# A minibinder against a Hyphomicrobium DUF3806 protein

The target is a DUF3806 domain-containing protein from an unclassified Hyphomicrobium, and the sequence used may be one domain of it.

Target: MTEDDPRLALIRGNAALVVDELGPISGLDPFDYGPEAVAWVDGYIERQRLRMDDPEAVSSLVSVLGSYLGEAVIKAAGGAWDVHARDEIGIRFENGDWCFPFSKVAKQFACGTADSGESILSFYNVSIGYIAGGAAADAAAGRSSGDV

Starting 64-residue minibinder: MSALEILREVLREEGYDPSDEEYWKVIIFILYAMGGQPKELSEEELRRIFRELLRKHGDRIRRR

The predicted pose of the binder on its target:
């Protein structure tokens, strides 16, 4: 994606909206893109998913919270927003791997955190560990490609 | 009437494009962030709240 793509401006505005609107009610100081704020948003999704029953309203929250999550991942692990196959927006890392923050938020709304490690906090922490630890893991396995 | 249908009506009345879903999602998010639960609110209360939110945050939404 180019820097003047209107989708990037929307994503960044939505991420800022999360900080501006959830920050004051979170009890965190600061509320930023770090692990404490991501953990708070994880808990927020869990509370909202049990109370919301309108799929279009859930889709709205997924769009805004997914933007925040992706910005948090980029700030912590690097990468950039880009368009994957079939027009899916995701984060492309320097090693050529992808992650999809919108899908992760959507899955947490649908399934919660009890099964399969689908929490956004887990996703955030795994992204950092994967990028930081990928070379070591590849060397231990005798692999040098991004085949996984 | 669902909360999103009510929001679309308010958007039309106030001169916004209700078909551009990427922009009106801001208003839905803010409602939930302030602790609102649409199923706990009457249709009249929702309309009042949506108009107030548009007054405060409408510059984030594309006009018709």
């Amino acid at each position: 994606m180019t820097e003047d793509d209107p989708r990037l401006a929307l994503i960044r505005g939505n991420a800022a909206l999360v900080v501006d609107e959830l920050g004051p009610i979170s009890g965190l100081d600061p509320f930023d893109y770090g692990p404490e704020a991501v953990a708070w948003v994880d808990g927020y999704i869990e509370r909202q998913r049990l109370r919301m029953d309108d799929p279009e309203a859930v889709s709205s929250l997924v769009s805004v919270l997914g933007s925040y999550l992706g910005e948090a991942v980029i700030k912590a692990a690097g990468g950039a927003w880009d368009v994957h196959a079939r027009d899916e927006i995701g984060i492309r890392f320097e090693n050529g791997d992808w992650c999809f923050p919108f899908s992760k938020v959507a899955k947490q709304f649908a399934c919660g955190t009890a099964d399969s490690g689908e929490s956004i906090l887990s996703f955030y922490n795994v992204s950092i560990g994967y990028i930081a630890g990928g070379a070591a893991a590849d060397a231990a396995a005798g692999r040098s490609s991004g085949d996984v | 009437m669902s909360a999103l249908e009510i929001l679309r009506e308010v958007l039309r009345e106030e001169g916004y494009d209700p078909s551009d879903e990427e922009y009106w999602k801001v208003i839905i998010f803010i409602l939930y962030a302030m602790g609102g639960q649409p199923k706990e609110l009457s249709e009249e209360e929702l309309r009042r709240i949506f108009r107030e939110l548009l007054r405060k945050h409408g510059d984030r939404i594309r006009r018709r």

The site is mostly helical. Target residues L17, V18, L22, L61 and V64 form a nonpolar patch, accompanied by polar side chains such as N14, E21, R51, E56 and S60. The binder presents its second helix and the following loop to this surface.

Structures and effects on binding here are computed, not measured, and rest on a prediction model's assessment of the interface. Each mutant is made from and compared with the template, the best design so far, which changes only when a mutant surpasses it.

## E22F/W24N/K25S

On the binder's second helix, E22 rests on target L10, W24 grazes S60, and K25 lies against S60 and S63. Replacing all three is predicted to be very harmful, and no reliable binding arrangement emerges. Shortening W24 and K25 may remove support near target S60, but the substitutions cannot be judged separately.

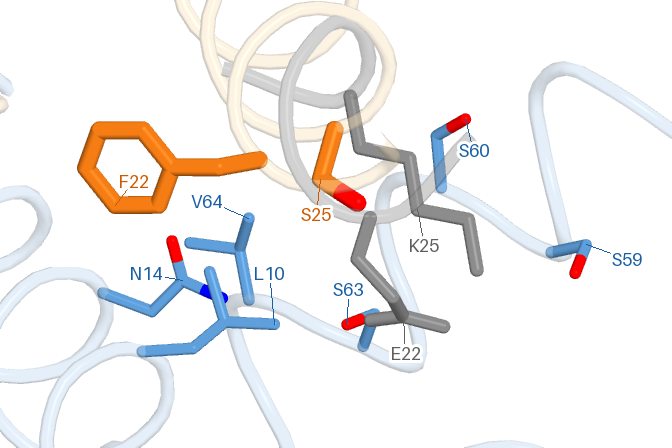
K25S and E22F near target L10, S60 and S63, with old side chains gray, new ones orange and target residues blue. Here and below, any dashes link polar atoms that lie close in one sampled model; some don't hold up in repeat predictions, and the text doesn't count them.

## E22Y/Y32F/A33T

Binder E22 touches target L10, while Y32 sits against target M52, A57 and L61 and shares a backbone hydrogen bond with Y44. Binder A33 lightly contacts target E21, L22, I25 and Y44. Predicted affinity is far lower in the mutant, with the binder's placement uncertain. A branched threonine may crowd position 33, although either aromatic substitution could contribute.

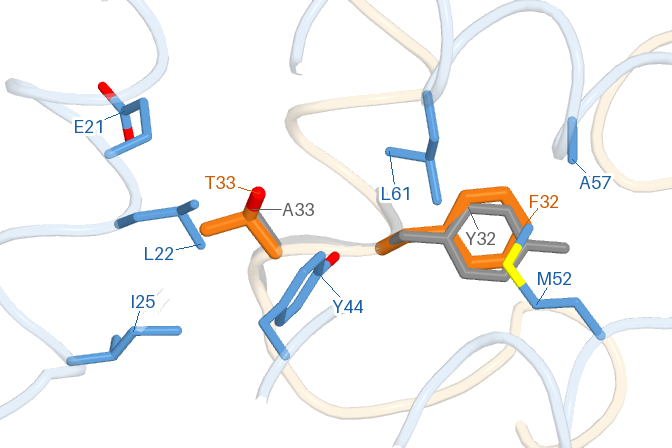
Y32F and A33T with target E21, Y44, M52 and L61.

## M34A

Binder M34 belongs to the second helix but has no persistent target contact. Trimming it to alanine is predicted to be harmful. Alanine also stays out of reach, so the interface does not explain the loss; methionine may support the binder's own fold.

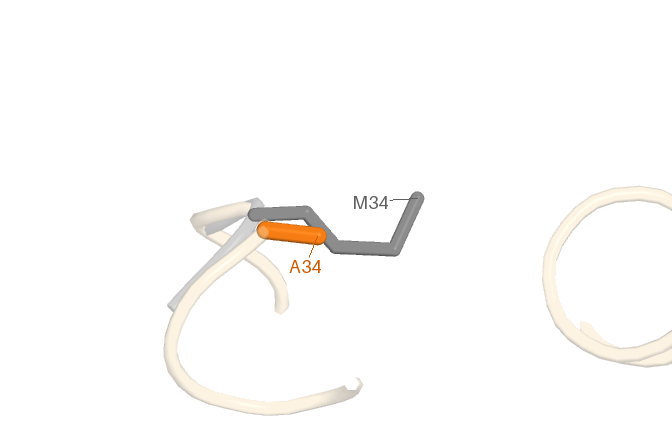
M34A, with no target residue near enough to draw.

## A33D

The binder's small A33 lies just within reach of target E21, L22, I25 and Y44. With aspartate here, predicted affinity is much lower and the complex is poorly defined. A carboxylate would probably be repelled by E21 and costly to desolvate beside nonpolar residues.

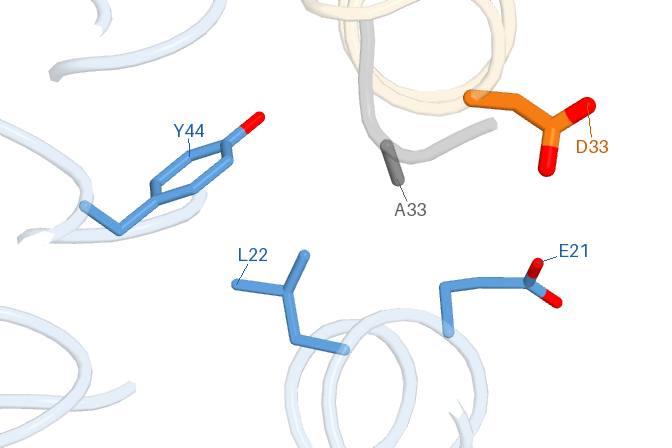
A33D laid onto the template's pose, beside target E21, L22 and Y44.

## A33Y

Tyrosine replaces the same alanine, which brushes target E21, L22, I25 and Y44. This too is predicted to be very harmful, leaving no dependable pose. Since an uncharged ring and an acid both fare poorly, the space may accommodate little more than a methyl group.

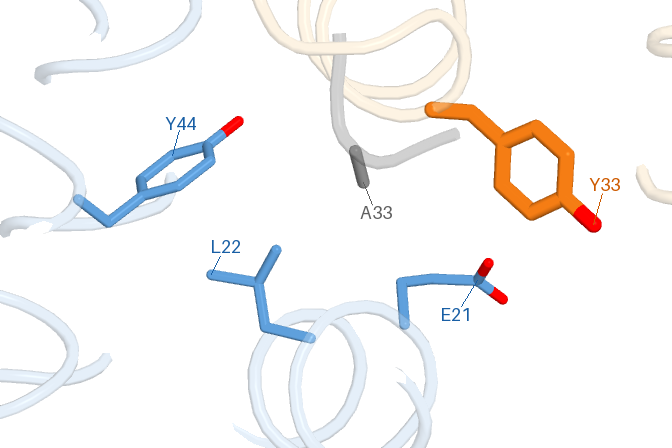
A33Y laid onto the template's pose, beside target E21, L22 and Y44.

## L4D

In the binder's first helix, L4 leans against target E56. Exchanging it for aspartate lowers predicted affinity. The new carboxylate sits close to that of E56, so a packing contact has probably given way to repulsion between negative charges.

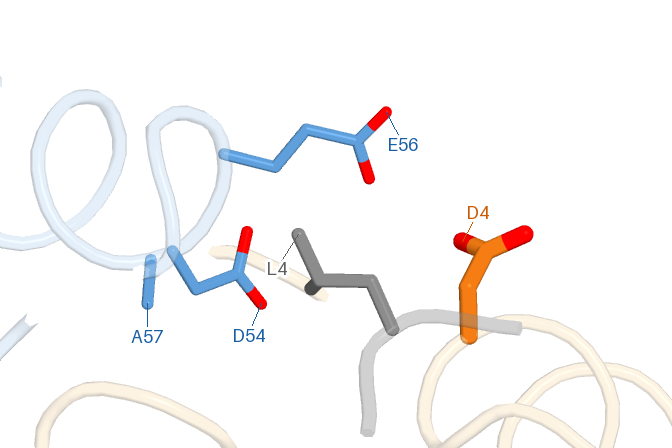
L4D near target D54, E56 and A57.

## L4A/F29Y/Q37F

Binder L4 touches target E56, and F29 nestles among target L17, V18, E21, L22, L61, V64 and L65. In the binder's loop, Q37 hydrogen-bonds to target Q48 and leans on R51. The mutant has far lower predicted affinity and cannot be placed with confidence. Burying a tyrosine hydroxyl in the nonpolar patch is a plausible cause, as is losing the glutamine's hydrogen bond.

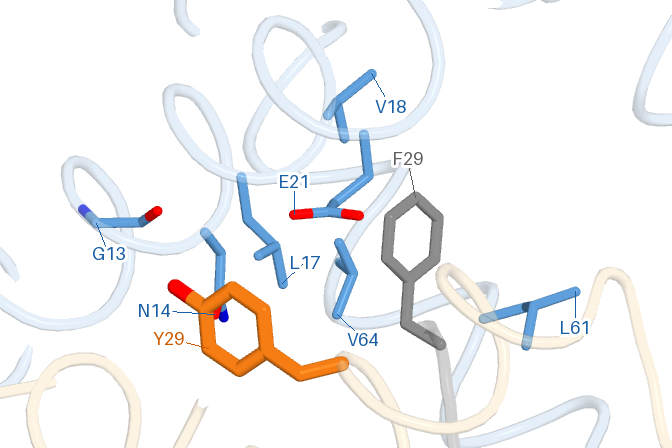
F29Y laid onto the template's pose, among target L17, V18, L61 and V64.

## E22D/Y23F/Y32M

Binder E22 and Y23 both rest on target L10, while Y32 meets target M52, A57 and L61 and has its backbone hydrogen bond with Y44. Together these substitutions are predicted to be very harmful. The binder shifts: D22 and F23 hold no lasting contact, and M32 only skims target S60. Binder R8 loses its salt bridge to target E56, and F29 parts from E21 and L65. Even modest substitutions can apparently unseat the helix when combined.

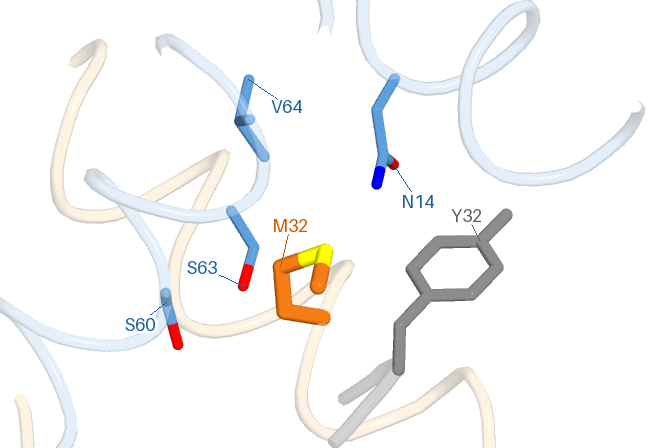
Y32M, with the old binder laid onto the new pose, near target N14, S60, S63 and V64.

## V26G/F29Y

Binder V26 lies on target L17, one helical turn from F29 in the nonpolar patch. With glycine and tyrosine in their places, predicted affinity is much lower, and no clear binding mode appears. Glycine removes a side chain and tends to destabilize helices. Both mutants carrying F29Y fare badly, which casts suspicion on the hydroxyl, although neither isolates it.

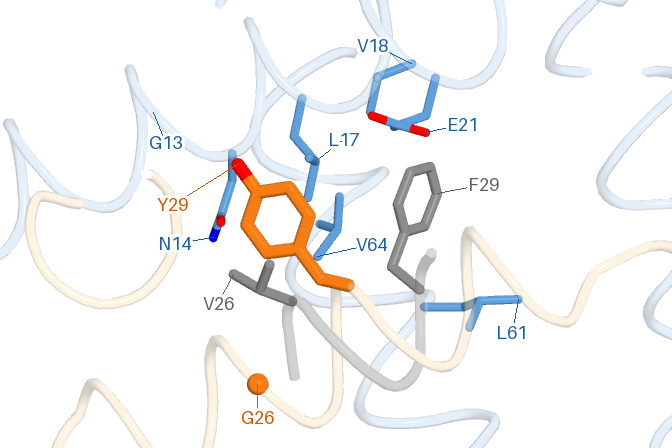
F29Y and V26G laid onto the template's pose, near target L17, V18, E21 and V64.

## K25H/I28F/I30L

Along the binder's second helix, K25 contacts target S60 and S63, I28 contacts A57 and S60, and I30 contacts L17 and E21. The combination is predicted to be helpful, and this mutant becomes the template.

Each new side chain keeps its predecessor's partners, and H25 adds a hydrogen bond to target S63. Binder E22 gains a hydrogen bond to target N14, and W24 a backbone one with S60. Three contacts go: binder R8 with target E56, F29 with L65, and Y32 with Y44. The two new rings may seat the helix better around S60, though no single substitution can take the credit.

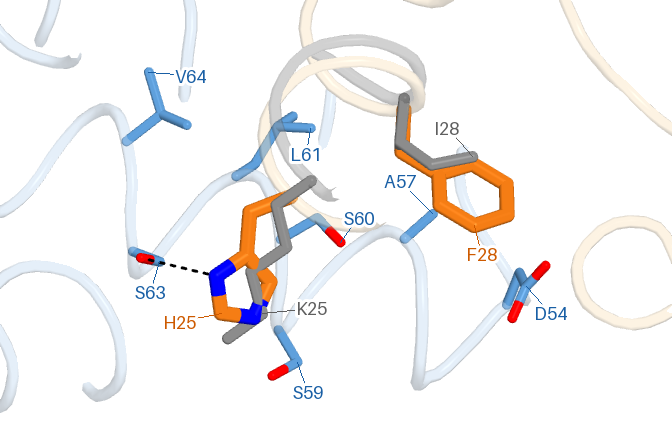
K25H and I28F against target A57, S60 and S63.

## E22N

In the new template, binder E22 touches target L10 and hydrogen-bonds to N14. Asparagine is predicted to be harmless but brings no clear gain, so the template keeps E22. Both contacts persist with the neutral amide, suggesting that they do not require a negative charge.

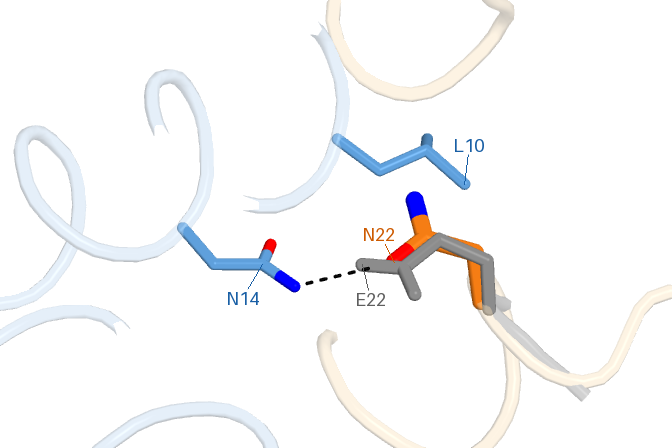
E22N beside target L10 and N14.

## E22D/H25N/V26I

Binder E22 engages target L10 and N14, H25 lies along S60 and hydrogen-bonds to S63, and V26 covers L17. After the three substitutions, predicted affinity is far lower. The binder adopts another pose, in which D22 forms a salt bridge with target R51, N25 hydrogen-bonds to Y44 and Q48, and I26 has no regular partner. These new polar contacts seem not to compensate for the original seating.

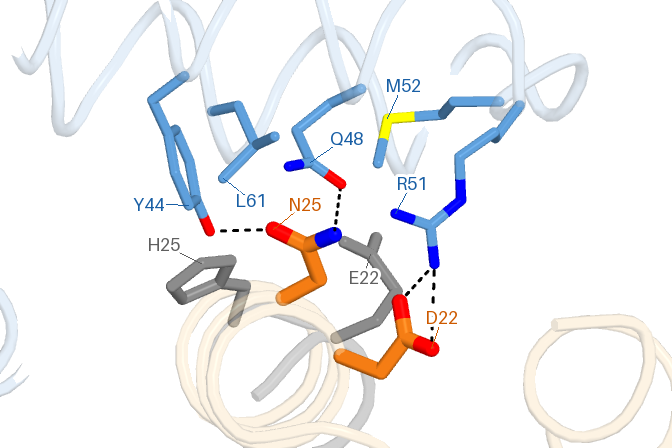
H25N and E22D, with the old binder laid onto the new pose, near target Y44, Q48, R51 and M52.

## M34A on the K25H/I28F/I30L template

Binder M34, still without a consistent target contact, is again cut back to alanine. This time the change is predicted to be very harmful. A34 gains no partner, and hydrogen bonds vanish between binder E22 and target N14, W24 and S60, and H25 and S63. These distant losses suggest that methionine helps hold the binding helix in position.

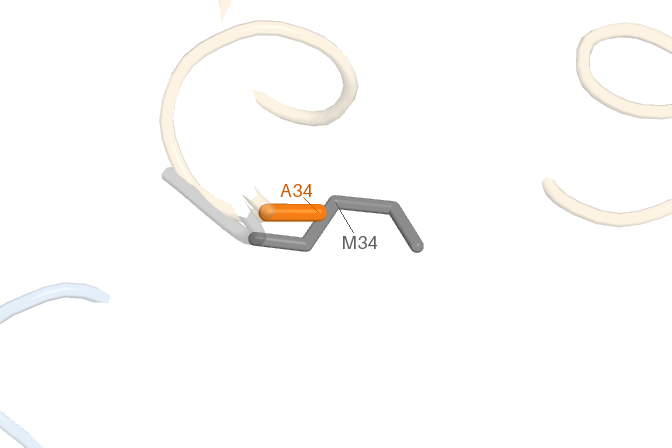
M34A, with no target residue close enough to appear.

## F28K

The ring of binder F28 lies over target A57 and S60. Lysine in its place gives much lower predicted affinity and an unresolved pose. Isoleucine and phenylalanine both fit here, so the position probably needs nonpolar bulk and cannot readily bury a charge.

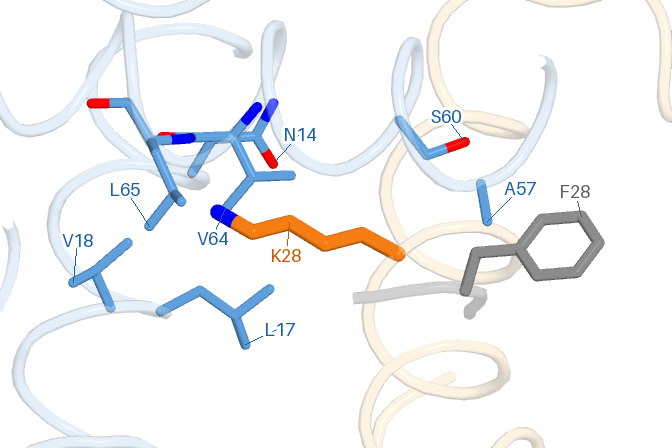
F28K laid onto the template's pose, with target A57, S60 and V64.

## Q37N

In this template, the binder's loop residue Q37 only brushes target Q48 and R51. Shortening it by one methylene is predicted to be helpful, and N37 is carried forward. Asparagine lies against target R51 and hydrogen-bonds to its backbone. Binder G36 gains a backbone hydrogen bond with R51, while K39 loses its bond to that residue. The shorter amide may let the loop settle closer.

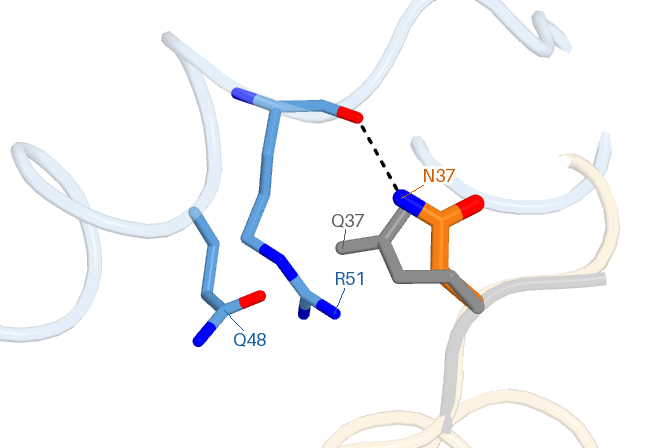
Q37N beside target Q48 and R51.

## E22N/R64M

Binder E22 rests on target L10 and the C-terminal R64 on target G13, and both hydrogen-bond to target N14. Predicted affinity is higher for the double mutant, which becomes the template. N22 preserves both contacts, M64 stays on G13 without the hydrogen bond, and binder R60 now reaches target L17. Because E22N alone made little difference on an earlier template, R64M is the likelier contributor, perhaps by letting the binder's tail lie closer, but it is not tested alone.

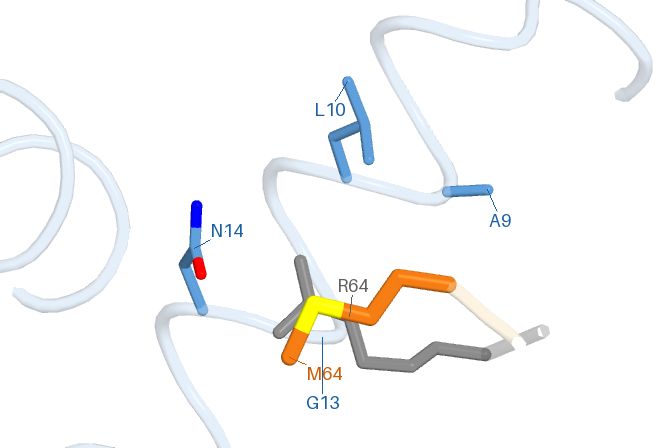
R64M near target A9, L10, G13 and N14.

## The resulting design

The best design overall carries E22N/K25H/I28F/I30L/Q37N/R64M. Its predicted affinity is far higher than that of the starting design, and its interface is modelled with confidence.

Final minibinder: MSALEILREVLREEGYDPSDENYWHVIFFLLYAMGGNPKELSEEELRRIFRELLRKHGDRIRRM

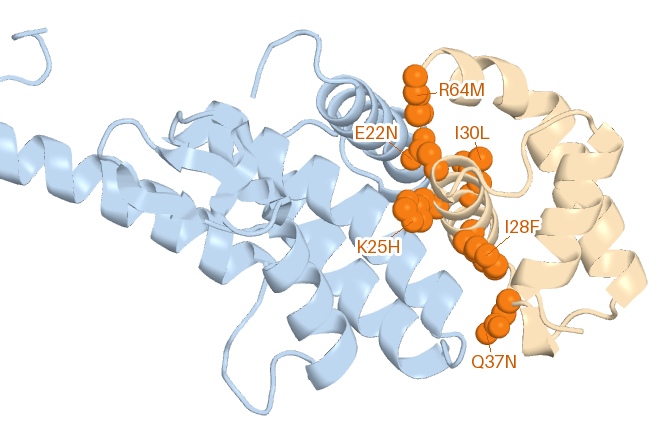
The final complex, with the target pale blue, the binder pale orange and the substituted side chains as orange spheres.

## What this target wants from a binder

The predictions favor a helix with a largely nonpolar face. Binder F29 occupies the patch around target L17, V18, L22 and V64, flanked by aliphatic V26 and L30. Aromatic F28 and Y32 cover the region around target A57, and a small alanine suits position 33.

Around this core, the favored design uses compact hydrogen-bonding side chains: binder N22 for target N14, H25 for S63, and N37 for the backbone of R51. At the edges, binder M64 rests on target G13, while binder K39 and R60 form salt bridges with target D53 and D20, respectively.

The predictions argue against an acid at binder position 4, lysine at 28, and an acid or a large ring at 33. Tyrosine at 29 is suspect, though seen only in combinations. They also favor keeping binder M34, even though it has no regular contact with the target.